Scientist: The target is a WYL domain-containing protein from Bacteroidota: MAAVTPNIQFTLLVKIEGRLREFNFRKRSAQLYDVDTADEKGARFQFNWKEVDGAWEITSLANLPDWIRRNTSSLREKFHEHLL

The starting antibody Fv, with heavy (HC) and light (LC) chains each numbered sequentially, is: VH: QVQLQQSDAELVKPGASVKISCKASGYTFKDAVIHWVKQKPEQGLEWIGYIYPGSGKAKYNEKFKGKATLTADKSSSTAYMQLNSLTSEDSAVYFCKMGLRSYWGQGTTLTVSS VL: DIVMTQSQKFMSTSLGNRVSVTCKASQNVGNDVAWFQQKPGQSPKTLIYSATERASGVPDRFTGSGSGTDFTLTINNVQSEDLAEYFCQQTSSGTFTFGGGTKLEIK

This is the structural model for those sequences.
């Protein structure tokens, strides 16, 4: 049977600019997650979270709001806390 | 250019402790995990654990809990691995490694001899 | 722990040939497998990650395949500089474990 990546999903709560934001992760590989989040009005945003040269980063910043784009450091810290 | 420079080879007596360093440059040290790997001649590679320097928190292979302690100093961009209660089974080359697919340090040879 | 088995400890081939190094996981690891090359006296070098992705600077003649439990590193057009030991590693969960290694000799 063709192998399928185990369905690993989790939610991280990250404080960004005074607001607690939910980021929903779905594992694609050891180096890649699909991430989904929403703003306070319910608009949804999706991006890829990939390990690049040893650090986890958002691989495409186009069409993402500034509260996501400017706060990858906070996301990275919570992500690594979860992996422990 | 990413570089991981490890401390020099060590010759130590059984029962002692040693602290091996891994100085990083060419990237943002706090953002990437540092893995540690043990290699004995003819016995292959063993993953010891990793540390995330951003938080200073580490995850260990159960086999190395109590043997190894991983720390990081963000101000000097240096990761450390301390090995305690050394025996001849700890004689090996130890590598630090950035991330899952990134650079390896040059290795530090530890010889534990009575 | 997930056991990674490289059933062939030694392999021998000739320049220009194709060789395949295999690795079996004791349970499903998805595509979370990396391949490393280690030449005598040197640090390991990452060749392949995520089962099929070549690391930067790795020649096209190195390819990775497989998923789940069965993984293969294929070296096409073997060159003299490919004399090395090759290791697989899983990074799916728990303790990240390596295969025992396969030493490639070039006749």
């Amino acid at each position: 049977m063709a192998a399928v990546t185990p369905n690993i999903q989790f939610t991280l709560l990250v404080k960004i600019e005074g607001r607690l934001r939910e980021f929903n992760f779905r594992k694609r590989s050891a180096q890649l997650y699909d991430v989904d989040t929403a703003d306070e009005k319910g608009a949804r945003f999706q991006f890829n979270w990939k390990e690049v040269d040893g650090a986890w980063e958002i691989t495409s910043l186009a069409n993402l709001p500034d509260w996501i784009r400017r706060n990858t450091s906070s996301l990275r810290e919570k992500f690594h806390e979860h992996l422990l | 250019q990413v570089q991981l420079q490890q401390s020099d080879a060590e010759l130590v007596k059984p029962g002692a402790s040693v602290k091996i360093s891994c100085k990083a440059s060419g990237y943002t040290f706090k953002d990437a995990v540092i893995h540690w790997v043990k290699q004995k001649p003819e016995q292959g590679l063993e993953w010891i654990g990793y540390i995330y320097p951003g938080s200073g928190k580490a995850k260990y292979n159960e086999k190395f809990k109590g043997k190894a302690t991983l720390t990081a100093d963000k101000s000097s961009s240096t990761a450390y691995m301390q090995l305690n209660s050394l025996t001849s089974e700890d004689s090996a080359v130890y590598f630090c490694k950035m991330g899952l697919r990134s650079y390896w340090g040059q290795g530090t040879t530890l010889t534990v001899s009575s | 722990d997930i056991v990674m088995t490289q059933s062939q400890k030694f392999m021998s081939t000739s320049l220009g040939n194709r060789v395949s190094v295999t690795c079996k996981a004791s349970q499903n690891v998805g595509n979370d497998v990396a391949w490393f090359q280690q030449k005598p006296g040197q640090s390991p070098k990452t060749l392949i990650y995520s089962a099929t992705e070549r690391a930067s600077g790795v020649p096209d003649r190195f390819t990775g395949s497989g998923s789940g439990t069965d993984f293969t590193l294929t070296i096409n057009n073997v060159q003299s500089e490919d004399l090395a030991e090759y290791f697989c590693q899983q990074t799916s969960s728990g303790t990240f474990t390596f295969g025992g290694g396969t030493k490639l000799e070039i006749k």

Colleague: Every structure and outcome here is computed, and none is measured.

Scientist: What does HC R101->L/LC D32->Q do in the first round?

Colleague: The predicted effect is negative. HC R101 only grazes the target, but LC D32 forms a salt bridge with target K27, packs against S29 and A30, and hydrogen-bonds to the A30 backbone. The variant has no reliable pose, possibly because neutral glutamine cannot keep that charge pair.

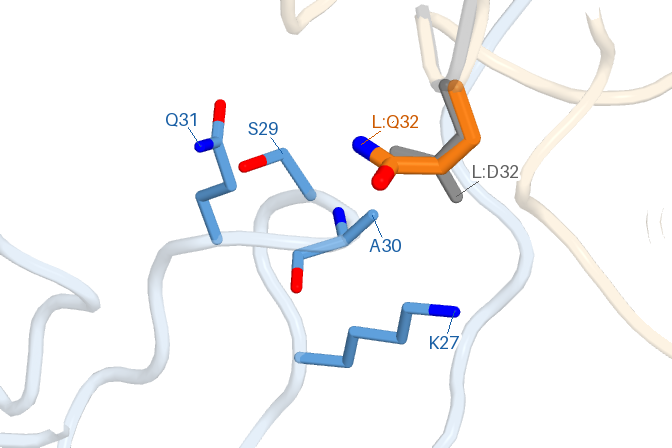
LC D32->Q overlaid on the template's pose near target K27, S29 and A30, with the old side chain gray, the new one orange and target residues blue. Throughout, dashed lines are the polar contacts of just the one model drawn; the text follows the consensus of the predictions, so the two can differ.

Scientist: And HC G99->N/LC G30->A?

Colleague: Also negative, with no dependable placement predicted. HC G99 brushes target E51 and G54, and LC G30 brushes P6. Such light contacts explain little, though either loop may need glycine's small size or flexibility.

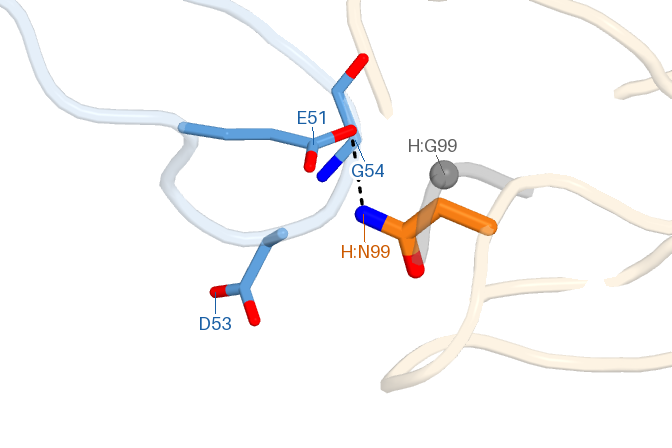
HC G99->N near target E51, D53 and G54.

Scientist: What about HC D31->Y/HC A32->S?

Colleague: The prediction is negative, and the pose becomes uncertain. In the template, HC D31 makes a salt bridge with target R76, and HC A32 rests against G54 and A55. Tyrosine removes the charge while serine adds polarity, and either could matter.

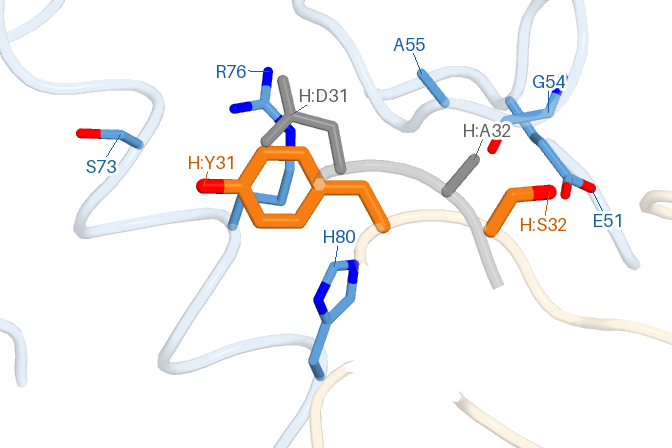
HC D31->Y/HC A32->S near target G54, A55 and R76.

Scientist: Suppose the pair is HC D31->Y/LC N31->D?

Colleague: That has a negative predicted effect too, without a trustworthy pose. LC N31 only skims target T5, R28 and S29, so giving up the R76 salt bridge is the more obvious suspect, though unproven.

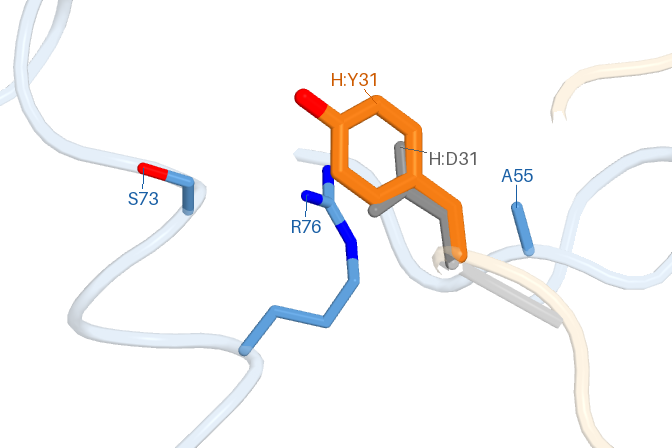
HC D31->Y near target A55, S73 and R76.

Scientist: How does HC A32->L/HC R101->S fare?

Colleague: The predicted effect is strongly positive, and both edits enter the template. HC L32 packs against target G54, though no longer A55. HC S101 grazes Q31 and E51, where arginine grazed Q31, V52 and D53. Elsewhere, HC S102 settles against target D53 and LC S50 gains a hydrogen bond to S29. Leucine may cover the exposed glycine better, or dropping the long arginine may let the loops seat closer.

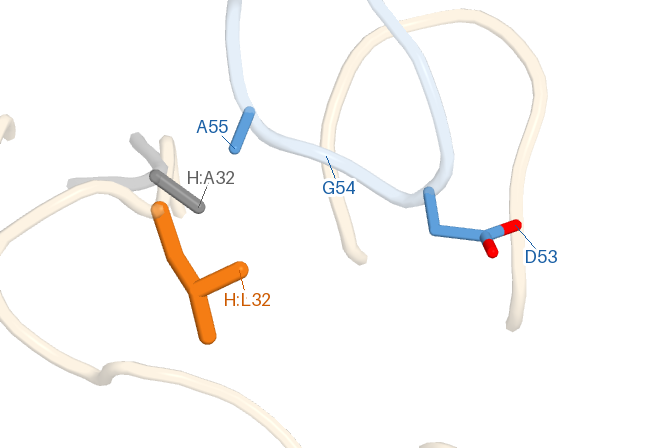
HC A32->L beside target D53, G54 and A55.

Scientist: On that template, what about HC D31->Y/HC V33->E?

Colleague: A large negative effect is predicted, with no settled pose. Besides removing the charge facing target R76, this alters HC V33, whose backbone hydrogen-bonds to the backbone of target G54. Glutamate could keep that bond in principle, but its charge may sit poorly so close to the target.

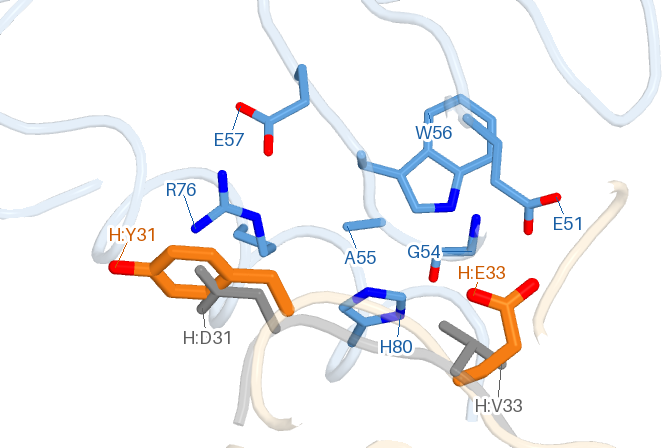
HC D31->Y/HC V33->E overlaid on the template's pose near target G54, W56 and R76.

Scientist: And HC L100->F/LC N28->S?

Colleague: Strongly negative; the complex cannot be modelled with confidence. HC L100 packs against target A30 and Q31, and its backbone hydrogen-bonds to E51. LC N28 bonds to the backbone of target V4. The ring may be too bulky, or serine too short.

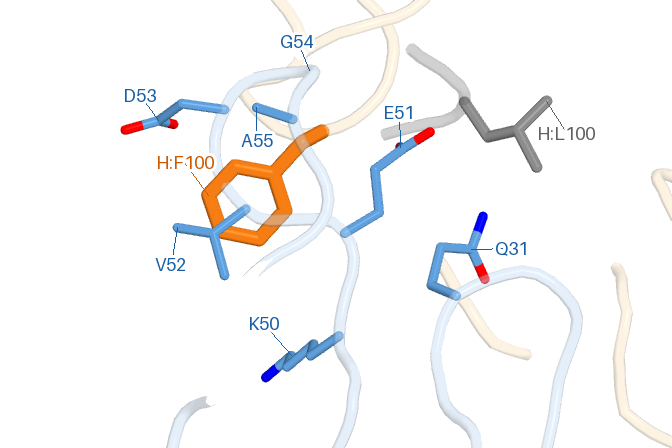
HC L100->F overlaid on the template's pose near target Q31, K50 and E51.

Scientist: What happens with LC N31->D/LC D32->Y?

Colleague: The prediction is heavily negative and gives no clear pose. The acid shifts to LC position 31, which only brushes target R28 and S29. From there it probably cannot replace the LC D32 salt bridge to target K27.

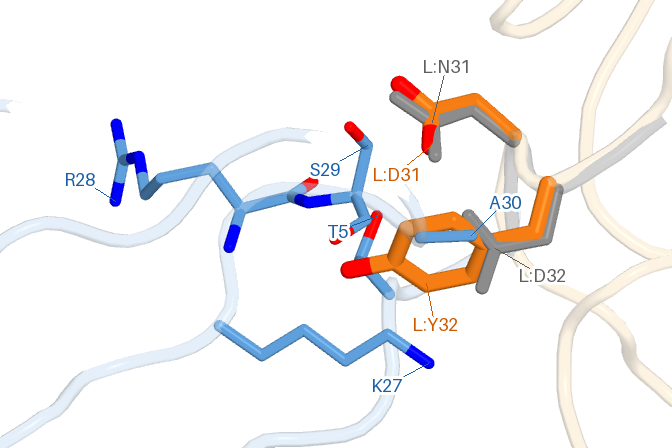
LC N31->D/LC D32->Y overlaid on the template's pose near target K27, R28, S29 and A30.

Scientist: How about HC G54->Y/LC N31->D?

Colleague: Its predicted effect is sharply negative, and the placement is unreliable. HC G54 just grazes target E77, and LC N31 is similarly peripheral, so the contacts don't explain it. Tyrosine might distort the HC loop.

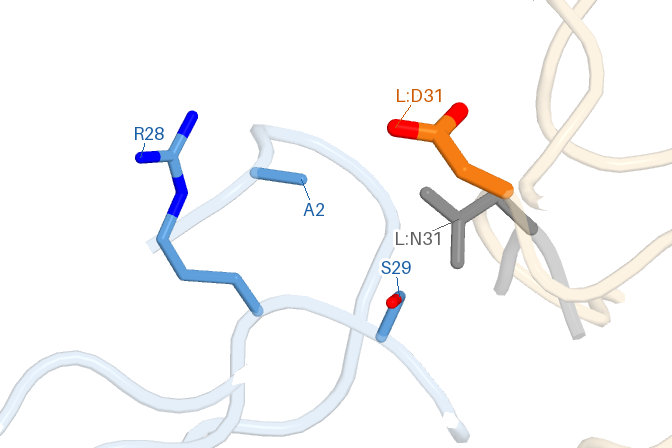
LC N31->D near target A2, R28 and S29.

Scientist: What does HC Y52->T/LC T91->Q give?

Colleague: A positive predicted effect, so the template takes both edits. HC Y52 lay against target R76, E77 and H80, whereas threonine keeps only H80. LC T91 skimmed target A30 and Q31, and the longer glutamine hydrogen-bonds to Q31. HC Y27 gains a hydrogen bond to target D53, HC V33 meets H80, and HC Y50 trades packing on L84 for a bond to the L83 backbone. A smaller residue may let the target's helix nestle differently, but the two edits cannot be separated.

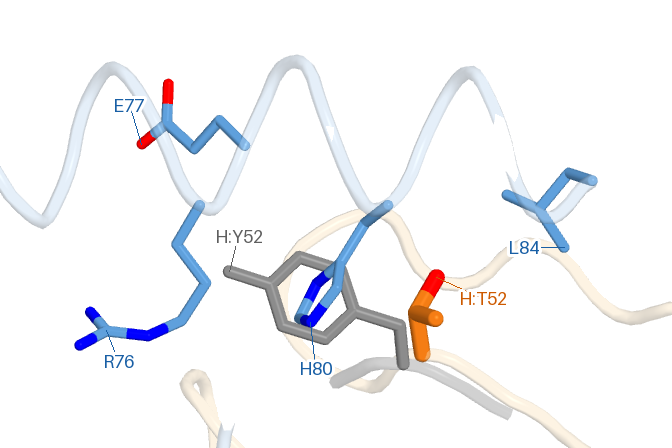
HC Y52->T near target R76, E77 and H80.

Scientist: From there, HC D31->N/HC L100->S?

Colleague: The effect comes out negative. HC N31 still packs against target R76, but a hydrogen bond replaces the salt bridge. HC S100 keeps the backbone bond to target E51 and adds bonds to Q31 and E51, while losing leucine's packing on A30. HC M98 also loses its packing on target G54. The new hydrogen bonds apparently fail to repay the lost charge and nonpolar contact.

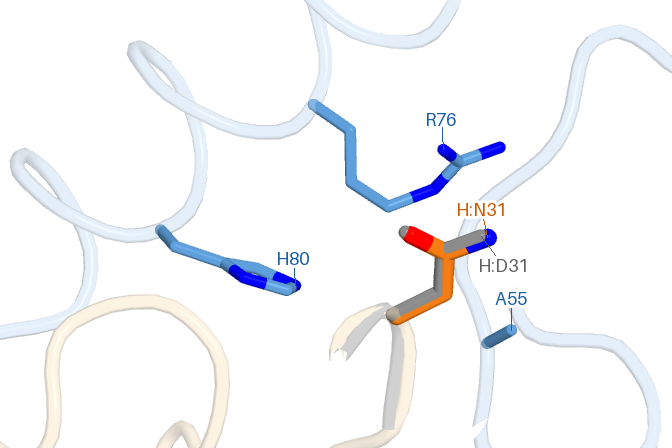
HC D31->N near target A55, R76 and H80.

Scientist: And HC L32->A/LC S92->N?

Colleague: Negative is the prediction. Alanine only brushes target G54 and H80, where leucine packed against G54. HC Y27 loses its hold on target D53, and the HC V33 backbone bond to G54 disappears. LC position 92 stays marginal, grazing target K27 and now P6. This suggests leucine braces its loop, although the edit isn't isolated.

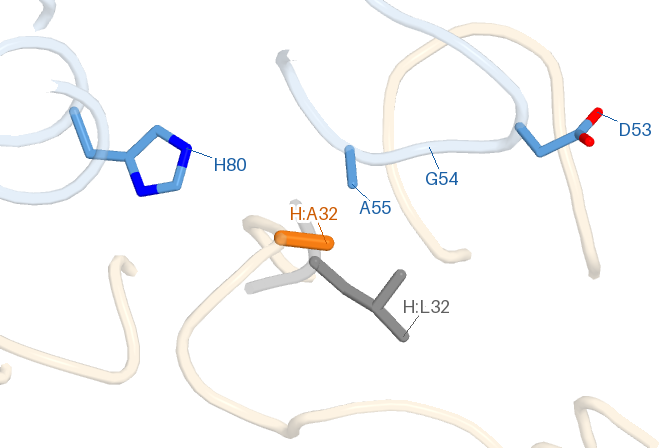
HC L32->A near target D53, G54 and H80.

Scientist: What about HC V33->Y/HC S101->Y?

Colleague: The predicted effect is strongly negative, and no convincing pose emerges. HC V33 sits against target H80 with its backbone bonded to G54, while HC S101 lightly touches Q31 and E51. Either ring could crowd its site.

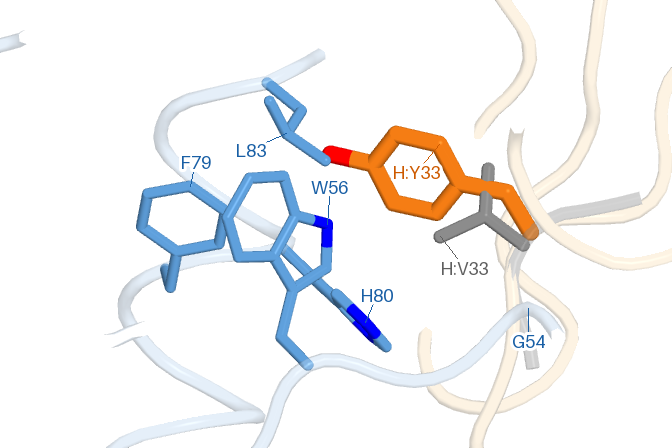
HC V33->Y overlaid on the template's pose near target G54, W56 and H80.

Scientist: How does HC D31->Y/LC A51->I turn out?

Colleague: Very negative in the prediction. HC Y31 packs against target S73 and R76, and its backbone bonds to H80, but the salt bridge is gone. HC Y27 shifts from target D53 to A55, and HC Y50 loses its packing on L83. LC position 51 makes no stable target contact either way. So tyrosine can fit here, yet seems a poor substitute for the acid.

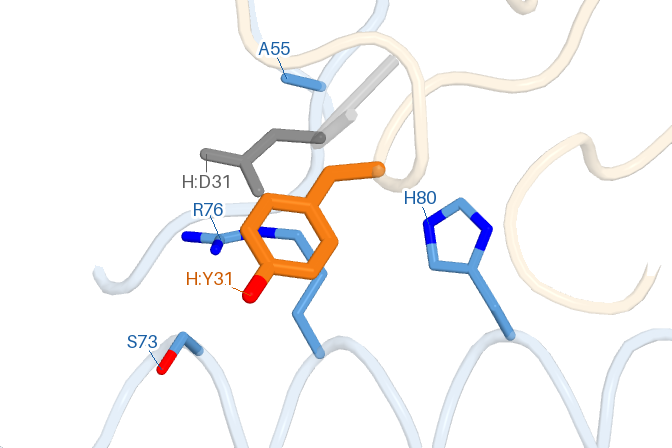
HC D31->Y near target S73, R76 and H80.

Scientist: And HC D31->P/LC S50->L?

Colleague: The negative effect is large, with the pose left undetermined. Proline cannot pair with target R76 and constrains the backbone. Leucine lacks the hydroxyl of LC S50, which hydrogen-bonds to target S29 and Q31. Both losses could contribute.

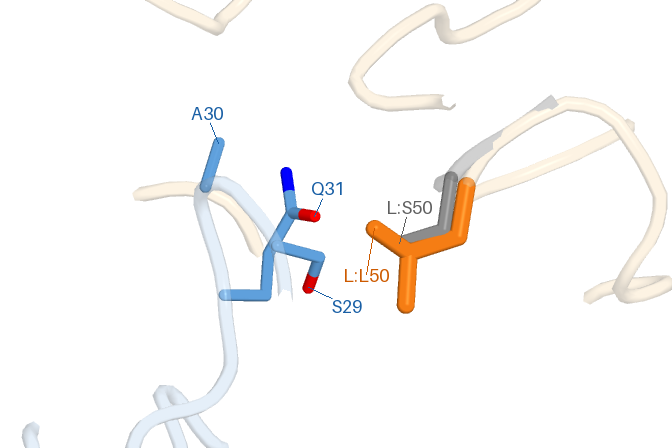
LC S50->L overlaid on the template's pose near target S29, A30 and Q31.

Scientist: What comes of HC Y50->E/HC S102->Y?

Colleague: A strongly negative predicted effect. HC Y50 packed against target L83 and bonded to its backbone, whereas glutamate merely skims L84. HC S102 bonded to the backbones of target D53 and G54; tyrosine bonds to that of E51 instead and lies along E51, V52 and D53. HC Y103 gains packing on target D53, but HC L100 loses A30. Plausibly, the acid suits the leucines poorly and the new ring displaces its loop.

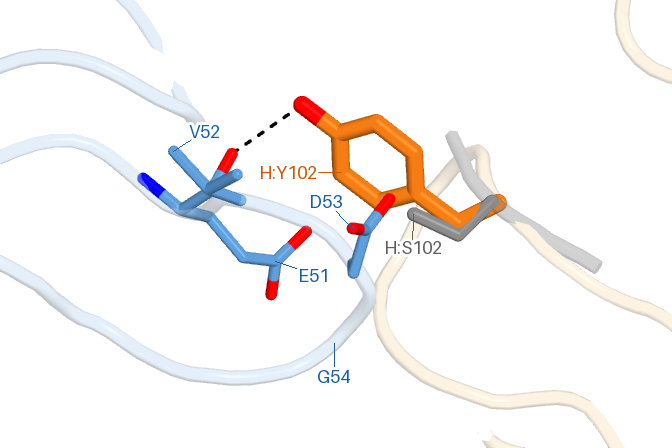
HC S102->Y near target E51, V52, D53 and G54.

Scientist: And LC G30->S/LC D32->Y?

Colleague: That is predicted to be markedly negative, with no credible pose. LC G30 brushes target V4, T5 and P6, where room may be limited. Tyrosine again removes the LC D32 charge facing target K27, the likelier cost.

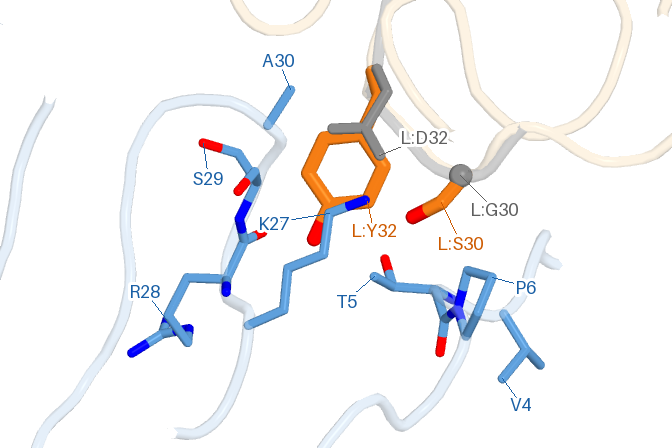
LC G30->S/LC D32->Y overlaid on the template's pose near target V4, P6, K27 and A30.

Scientist: Which design is best overall?

Colleague: The template carrying HC A32->L/HC Y52->T/HC R101->S/LC T91->Q. Its predicted gain over the start is large, and its interface is confidently modelled: VH: QVQLQQSDAELVKPGASVKISCKASGYTFKDLVIHWVKQKPEQGLEWIGYITPGSGKAKYNEKFKGKATLTADKSSSTAYMQLNSLTSEDSAVYFCKMGLSSYWGQGTTLTVSS VL: DIVMTQSQKFMSTSLGNRVSVTCKASQNVGNDVAWFQQKPGQSPKTLIYSATERASGVPDRFTGSGSGTDFTLTINNVQSEDLAEYFCQQQSSGTFTFGGGTKLEIK

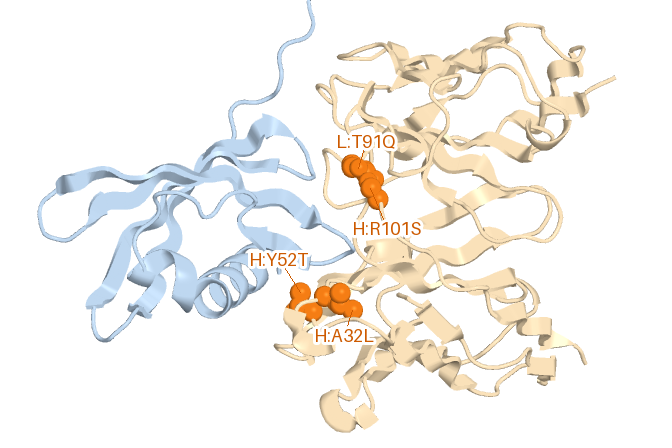
The whole final complex, with the target pale blue, the binder pale orange and side chains that differ from the start as orange spheres.

Scientist: What does this target want from a binder?

Colleague: The predictions favor two acids, HC D31 facing target R76 and LC D32 facing target K27. Around the target's D53 and G54 loop, they favor nonpolar HC L32, V33 and M98, with hydrogen bonds from HC Y27 and the small S102. Target H80 and L83 suit compact HC T52 and aromatic HC Y50. Near target S29 to Q31, polar LC S50 and Q91 supply hydrogen bonds while HC L100 packs.

They disfavor removing either acid, replacing the loop glycines, and putting rings at HC 33 or 100 to 102. Since the edits all come in pairs, each single-position preference remains an inference.